The starting design was a 119-residue nanobody that lay against a SUKH superfamily protein from Actinomycetes, using its framework as well as its CDR loops. Every structure and change in binding described here was computed by a model rather than measured. Residues are numbered sequentially along each chain, with no antibody numbering scheme.

Target: MTVVDERERRRAAGSVARCLMWSAERIAQDNTRFRGSVDFAELYMPFDPLVFFSDAGNGDQFAVVMRGNREVYVWNHEDDSRTWVAPTVLRFLEEWMTGRLKV

Starting nanobody: EVQLQESGGGLVQAGGSLRLSCAASGRTSSIVYMGWFRQAPGKEREFVAEINWSGGTTYYADSVKGRFTISRDNAKNTVYLQMNSLKPEDTAVYYCAAKTRSSSLYSYWGQGTQVTVSS

Structure prediction before any mutation:
Amino acid sequence: MTVVDERERRRAAGSVARCLMWSAERIAQDNTRFRGSVDFAELYMPFDPLVFFSDAGNGDQFAVVMRGNREVYVWNHEDDSRTWVAPTVLRFLEEWMTGRLKV
Amino acid sequence: EVQLQESGGGLVQAGGSLRLSCAASGRTSSIVYMGWFRQAPGKEREFVAEINWSGGTTYYADSVKGRFTISRDNAKNTVYLQMNSLKPEDTAVYYCAAKTRSSSLYSYWGQGTQVTVSS
Repeated sequence: MTVVDERERRRAAGSVARCLMWSAERIAQDNTRFRGSVDFAELYMPFDPLVFFSDAGNGDQFAVVMRGNREVYVWNHEDDSRTWVAPTVLRFLEEWMTGRLKV
Repeated sequence: EVQLQESGGGLVQAGGSLRLSCAASGRTSSIVYMGWFRQAPGKEREFVAEINWSGGTTYYADSVKGRFTISRDNAKNTVYLQMNSLKPEDTAVYYCAAKTRSSSLYSYWGQGTQVTVSS
């Protein structure tokens, strides 16, 4: 995340606003847990190449593809769909800052 | 409601060029982004290019940077994809899509136009 400083984002959003991006530690831990879970393997298609980094609400999660442009998808935990959201993390963050994301 | 109509697909030899067009109609004032996606046989649909409707800012997939150009003509509510230096791996159905203020997702899609690049 290089175009919008995470600190600036937290300030602009306020203390009760949505912190869209997880800490690096949570990203590592949750992605490892998701991939290592036998229960998730029974329910969902493999998550590669997606790396989850934020909550989209209602148990759904935003992810980035770890190759190429770092495209952003949203994972729907109820039906396992993976829907394209933005071509880059930068465009995702710009849309959040303008209030267009539905969280 | 937004309706999208693609044109310009066809058969072309590798190294050739094509220009795709997508005309938008209906409630076009609600559009914030327009883009192109493609789906090759047996593969998932993938992002190609996108343009911010008001500001003209563009984004491209790495696989097409330097070869494809997205542009718009707001007077005609039309977006274009100029495809140069085409490769056999560009063979796909190309879909025009629009994202409006009402959703975080592209929710309006054309029916697609076939592009076939022969070697």

The binder's F37, F47 and Y106 gathered around target W84, while its F47, E50 and Y59 covered target P87. Binder E50 formed a salt bridge with target R91, which was flanked by binder Y33 and Y59. At the edge, binder D62 hydrogen-bonded to target N69, and CDR3 reached toward the target's C-terminal tail, R100 to V103. This design was the first template, meaning the best design so far, from which each variant was made and against which it was judged.

The first variant, Y106W, enlarged the CDR3 aromatic that rested on target W84. The model suggested that the mutation left affinity far lower than before, and it was discarded. No reliable binding pose emerged, so the cause is uncertain, but the wider indole ring may not have fitted beside the target's tryptophan.

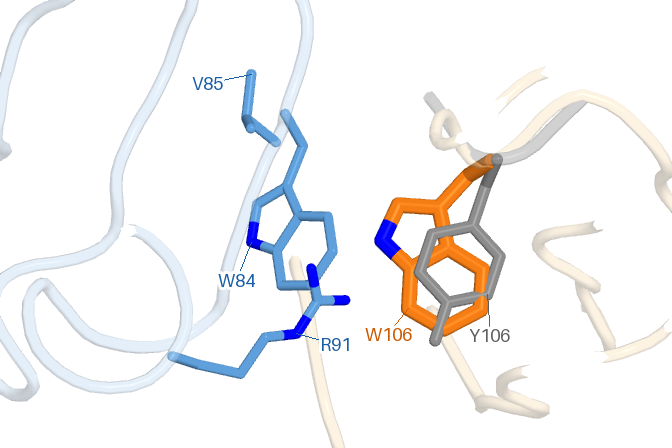
Y106W laid onto the template's pose near target W84, V85 and R91, with the old side chain gray, the new one orange and target residues blue. These views use one predicted model apiece and draw its polar contacts as dashes; the text follows the consensus of the predictions, so the two can differ.

S104I replaced a CDR3 serine that touched target L101 and hydrogen-bonded to the backbone of target K102. The change seemed to help predicted binding, and this variant became the template. The isoleucine lay against target V85, F92, E95 and V103, and its backbone bonded to that of target K102. Binder T100 and S103 gained backbone hydrogen bonds to target R100, and binder K99 bonded to the backbone of target V85. The branched hydrocarbon probably filled a largely nonpolar patch that serine could not, steadying the loop.

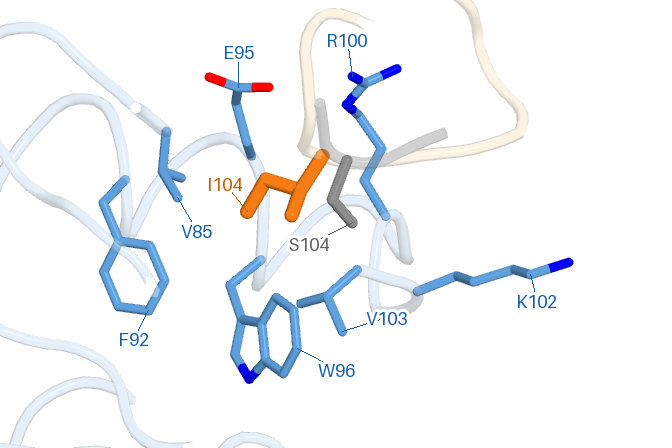
S104I with target V85, F92, E95, K102 and V103.

K99N removed a CDR3 lysine that paired with target E95 and bonded to the backbone of target V85, but also sat near the positive charges of target R91 and R100. Predicted binding was about level with the template, which was retained. The asparagine only grazed target R91, and binder I104 and L105 lost some contacts. Relief from repulsion may have offset the lost salt bridge.

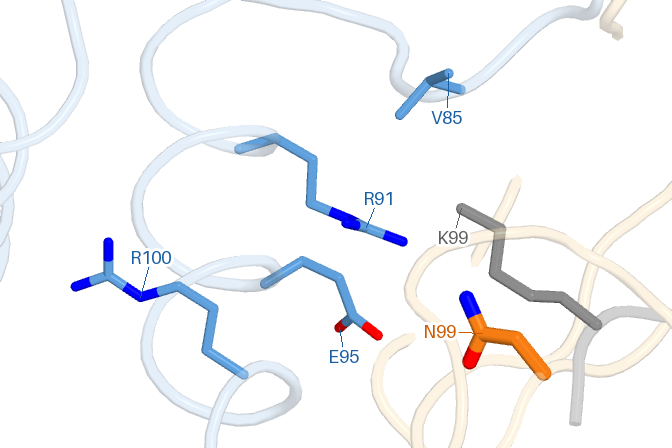
K99N with target V85, R91, E95 and R100.

S29D/S103G/I104S changed a CDR1 serine with no lasting contact, a CDR3 serine bonded to target R100 and K102, and the isoleucine on the nonpolar patch. The model suggested much lower affinity and could not place the variant with confidence, so it was dropped. Losing the isoleucine probably contributed, and glycine may have loosened the loop further.

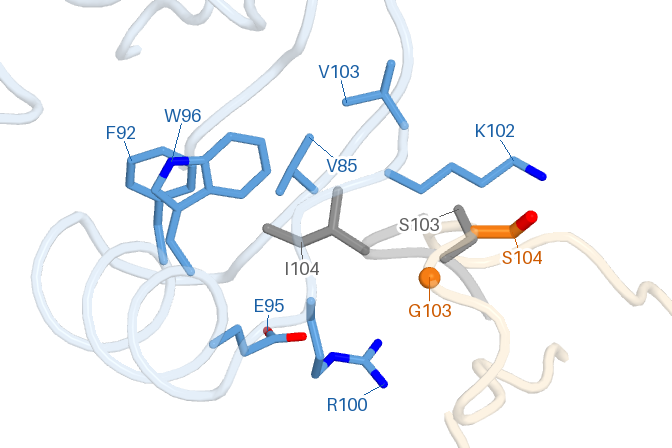
I104S and S103G on the template's pose, with target V85, F92, R100, K102 and V103.

Y33W/K99N/S102D enlarged the CDR1 tyrosine lying on target R91 and E95, again removed the lysine paired with target E95, and put an acid in place of a serine that brushed target K102. The combination seemed to help predicted binding and became the template. Binder W33 stayed on target R91 and hydrogen-bonded to target E95, as an indole NH can. Binder N99 bonded to target R100, and binder Y59 gained target T88, while binder D102 remained peripheral. A less positive binder plausibly suited this arginine-bearing surface, but K99N alone had been neutral, and no single mutation can take the credit.

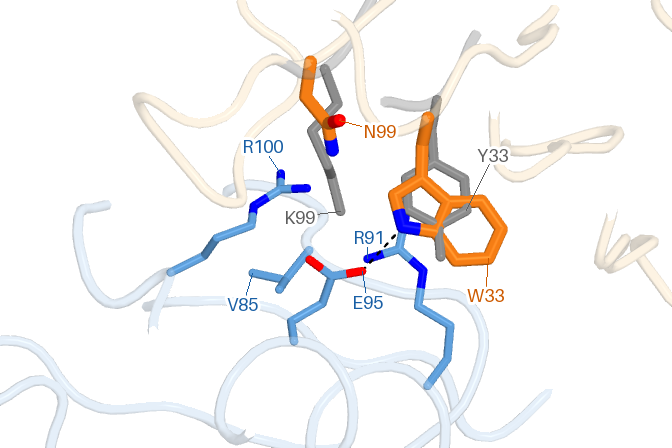
K99N and Y33W with target V85, R91, E95 and R100.

E50A cut back the CDR2 glutamate that touched target P87 and formed the salt bridge with target R91. Predicted binding fell far below the template's, and the glutamate was kept. No dependable pose remained, which suggests that the charge pair was an important anchor. Alanine has neither the charge nor the reach to replace it.

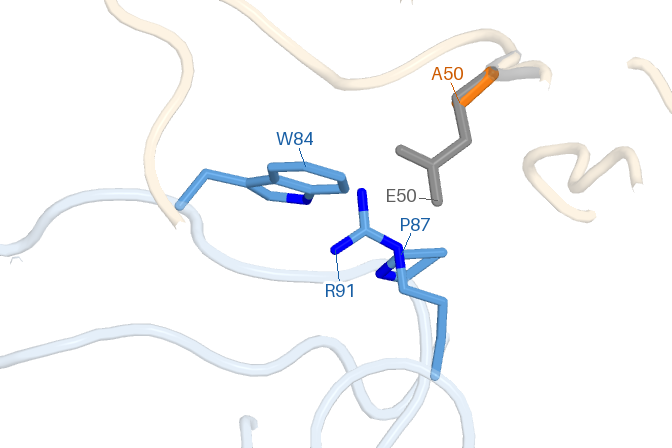
E50A on the template's pose, with target W84, P87 and R91.

D102G/L105P/Y106K altered the aspartate near target K102, the leucine on target T83, V85 and V103, and the tyrosine on target W84. According to the model, affinity was left far lower, with no settled pose, and the template stood. Proline may have distorted the backbone beside the target strand, or lysine may have been costly to bury, but their effects could not be separated.

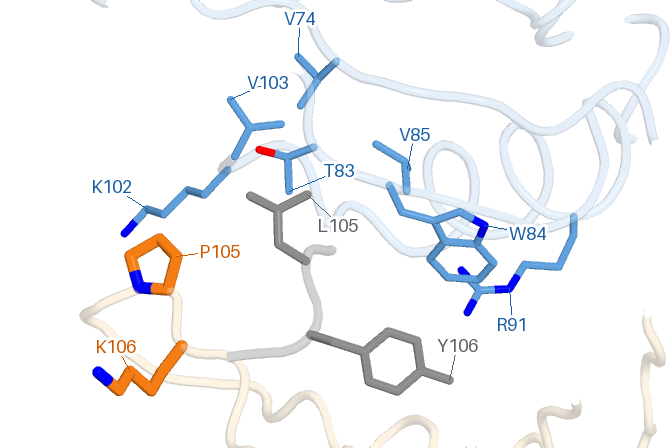
L105P and Y106K on the template's pose, with target T83, W84, V85 and V103.

N99G/T100I/Y106E replaced two residues hydrogen-bonded to target R100, along with the tyrosine on target W84. These changes seemed to hurt predicted binding badly and were not kept. There was no trustworthy pose to inspect, although a carboxylate would be expected to make a poor partner for the face of a tryptophan, and glycine has no side chain to offer an arginine.

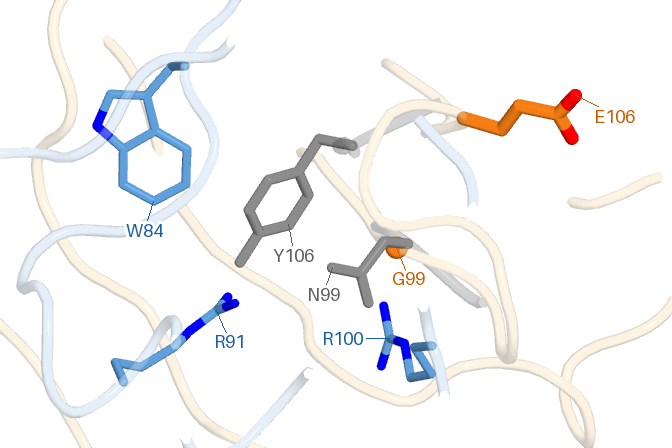
Y106E and N99G on the template's pose, with target W84, R91 and R100.

N99H put an imidazole ring in place of the amide that bonded to target R100. Predicted binding was down against the template, so the asparagine stayed. The histidine leaned on target E95 instead, binder T100 and S103 lost their backbone bonds to target R100, and binder I104 traded target F62 for F92. The rigid ring apparently disturbed the network around the arginine.

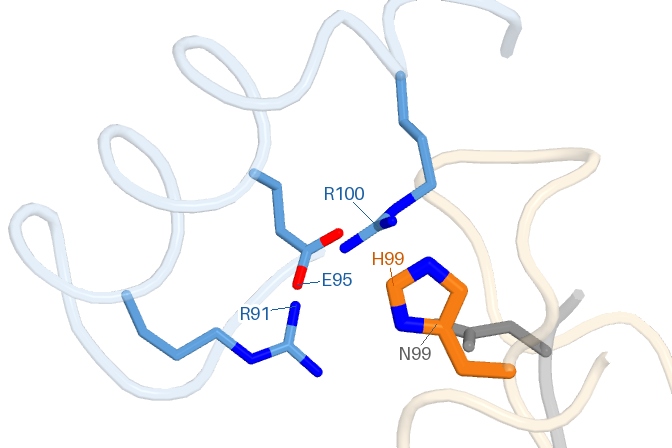
N99H with target R91, E95 and R100.

I104E introduced a charge where the isoleucine, in this template, contacted target F62, V85, R100 and V103. The model suggested that this left affinity much lower, with no credible pose, and the variant was rejected. Even with an arginine nearby, stripping water from a carboxylate among nonpolar side chains was probably too costly.

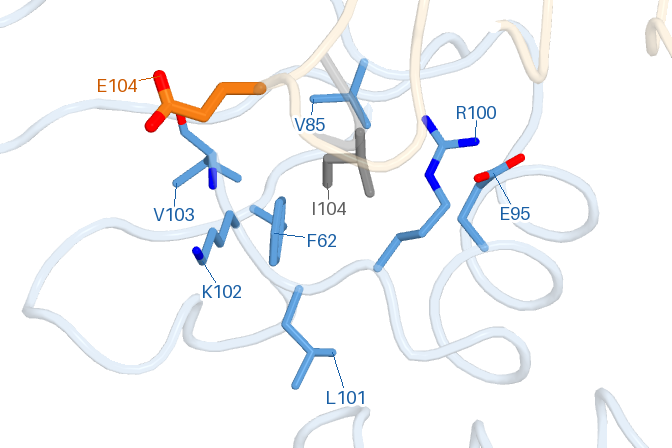
I104E on the template's pose, with target F62, V85, R100 and V103.

V32T/D102L/S103T/L105N changed a CDR1 valine touching target R100, the aspartate near target K102, a serine whose backbone bonded to target R100, and the leucine on target T83, V85 and V103. The set seemed to do great harm to predicted binding and was put aside. The model found no convincing placement. Making two nonpolar contact residues polar is a plausible cause, though neither mutation was tested alone.

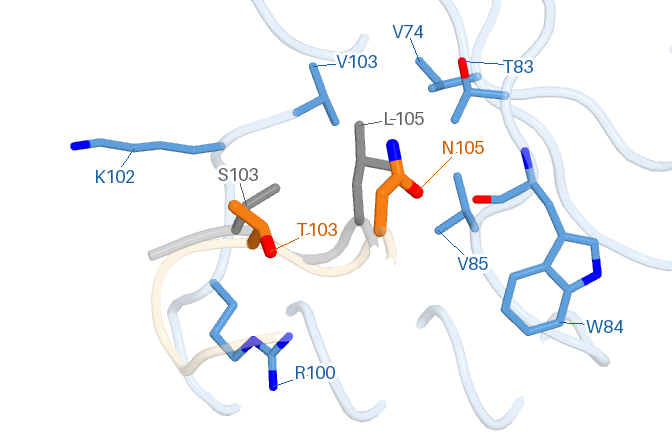
L105N and S103T on the template's pose, with target T83, V85, R100 and V103.

N99L exchanged the asparagine bonded to target R100 for a hydrocarbon of similar shape. Predicted binding dropped steeply relative to the template, which was unchanged. The leucine made only glancing contact with target R91 and R100, binder I104 lost its backbone bond to target K102, and binder L105 left target V103. Since lysine and asparagine had both served here, this charged neighborhood seemed to prefer a polar side chain without a bulky ring.

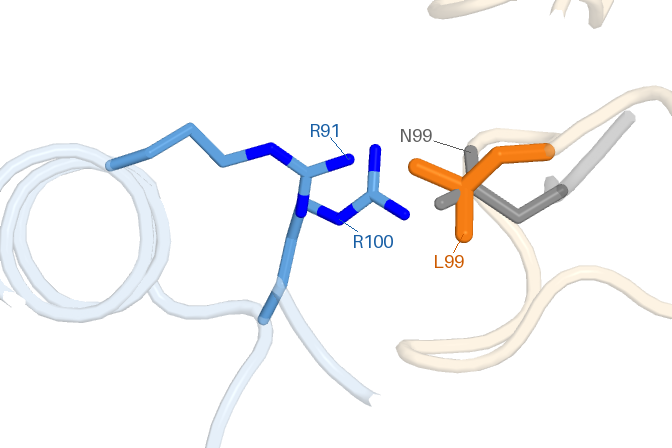
N99L with target R91 and R100.

E50D/Y59A/S103M/Y106I shortened the acid paired with target R91, removed the ring covering target P87, T88 and R91, and replaced the residues meeting target R100 and W84. The model put affinity far lower than before, gave no reliable pose, and left the template in place. The two CDR2 mutations may have weakened the hold on target R91, since aspartate keeps the charge but reaches less far. The CDR3 mutations could also have contributed.

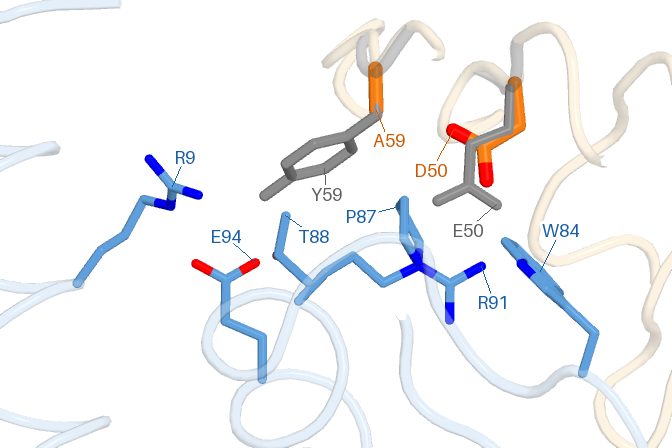
Y59A and E50D on the template's pose, with target W84, P87, T88 and R91.

I104D placed a short acid at the position contacting target F62, V85, R100 and V103. The change seemed to hurt predicted binding severely, and the isoleucine was retained. As with glutamate, no pose could be trusted. That both acids fared so poorly pointed to charge on a nonpolar patch, more than side-chain length, as the problem.

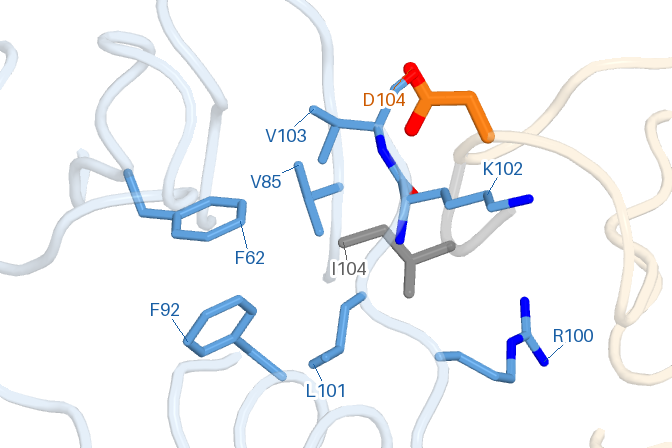
I104D on the template's pose, with target F62, V85, F92, R100 and V103.

V32P/I104L/L105P changed the valine on target R100 and both CDR3 residues that met target V85 and V103. Predicted binding was far below the template's, the pose was uncertain, and the variant was dropped. Two prolines could have bent the loops out of shape, so the result did not establish whether leucine alone would serve at binder position 104.

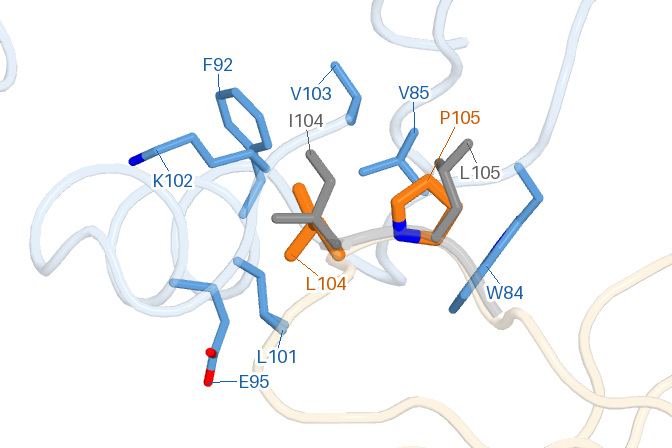
I104L and L105P with target W84, V85, F92, L101 and V103.

D102K/S103T/Y106G reversed the charge beside target K102, added a methyl group to the serine bonded to target R100, and removed the side chain on target W84. The model suggested greatly reduced affinity, without a dependable pose, and none of these mutations was kept. Uncovering the tryptophan and setting lysine near lysine were both possible causes.

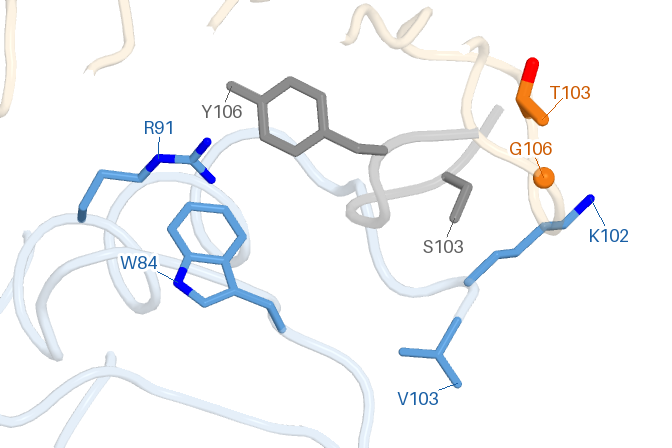
S103T and Y106G on the template's pose, with target W84, R91, K102 and V103.

N52S/R101P/S103D/Y106M replaced a CDR2 asparagine with no lasting contact, an arginine that skimmed target R100, the serine whose backbone bonded to that same residue, and the tyrosine on target W84. Together the changes seemed to help predicted binding, and the variant became the template. Binder P101 formed a backbone hydrogen bond with the backbone of target K102, and binder M106 kept the contact with target W84. Binder D103 lightly touched target L101 and K102, while binder S52 still had no steady partner. Contacts along the tail shifted, with binder T100 and I104 releasing target R100 and binder V32 meeting target L101. Proline may have shaped the loop for backbone pairing, and flexible methionine apparently fitted where tryptophan had not, but this variant alone could not apportion the gain.

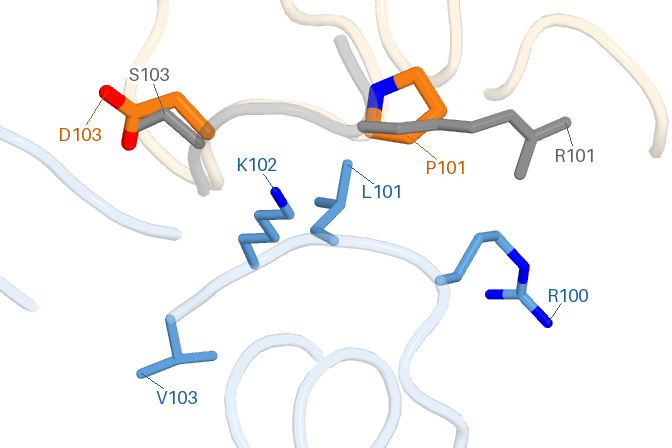
S103D and R101P with target R100, L101, K102 and V103.

V32I/W33Y/D102S enlarged the valine on target L101, restored tyrosine where tryptophan lay on target R91 and bonded to target E95, and removed the acid near target K102. Predicted binding was sharply down against the template, which was kept. No secure pose was found. The result fitted a role for binder W33 or D102 in the earlier gain, but crowding at binder position 32 could also explain it.

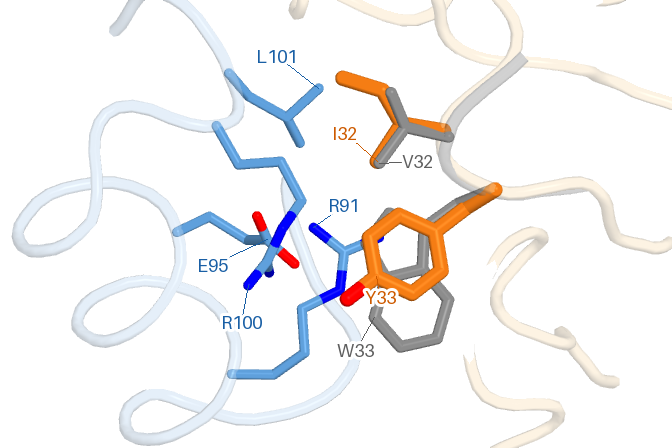
W33Y and V32I on the template's pose, with target R91, E95, R100 and L101.

P101R returned arginine to the position whose backbone paired with target K102. The model suggested that this left affinity lower than before, so the proline stayed. The arginine lost that pairing and scarcely reached target R100. Binder T100 and D103 formed backbone bonds to target R100, but binder V32 and N99 lost target L101, and binder I104 lost target F92. This single reversal indicated that proline contributed in its own right, perhaps by stiffening the loop and removing a positive charge beside the basic tail.

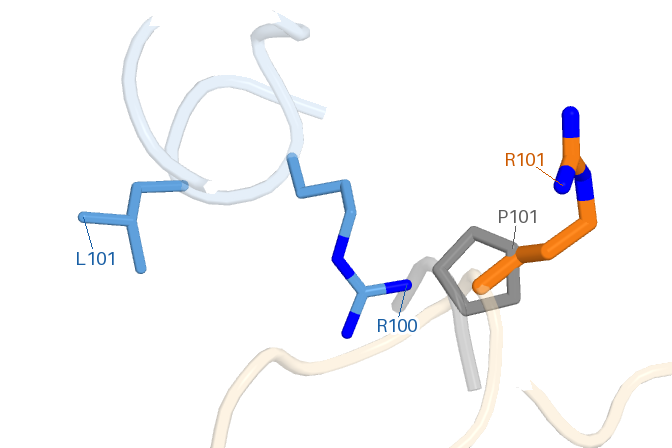
P101R with target R100 and L101.

The best design was therefore Y33W/N52S/K99N/R101P/S102D/S103D/S104I/Y106M. It was predicted to bind far better than the starting nanobody, although its modelled interface carried only moderate confidence.

Final nanobody: EVQLQESGGGLVQAGGSLRLSCAASGRTSSIVWMGWFRQAPGKEREFVAEISWSGGTTYYADSVKGRFTISRDNAKNTVYLQMNSLKPEDTAVYYCAANTPDDILMSYWGQGTQVTVSS

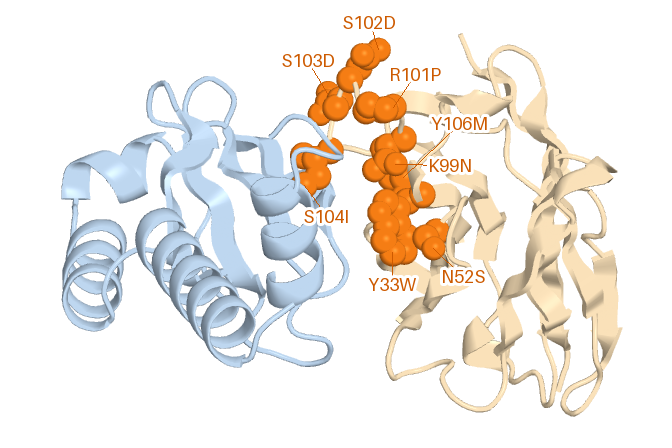
The whole final complex, with the target pale blue, the binder pale orange and the side chains that differ from the start as orange spheres.

For this target, the predictions favor a binder that holds three neighboring areas. Around target P87, R91 and E95, they favor glutamate at binder position 50 for the salt bridge, flanked by the aromatic binder residues Y59 and W33, although the tryptophan was only tested alongside other mutations. Over target W84, they favor nonpolar cover from binder F37, F47 and either tyrosine or methionine at position 106. On the patch formed by target V85, F92, L101 and V103, they favor isoleucine at binder position 104, with binder L105 beside it and proline at binder position 101 to help CDR3 pair with the backbone of the tail. Binder position 99 appears best kept polar, as asparagine or the original lysine.

The clearest things to avoid on the binder, each predicted from a single mutation, are an acid at 104, alanine at 50, tryptophan at 106, leucine or histidine at 99, and a return to arginine at 101. Proline or asparagine at 105 and a charged residue or glycine at 106 appeared only in combinations predicted to bind poorly, so the case against them is less certain.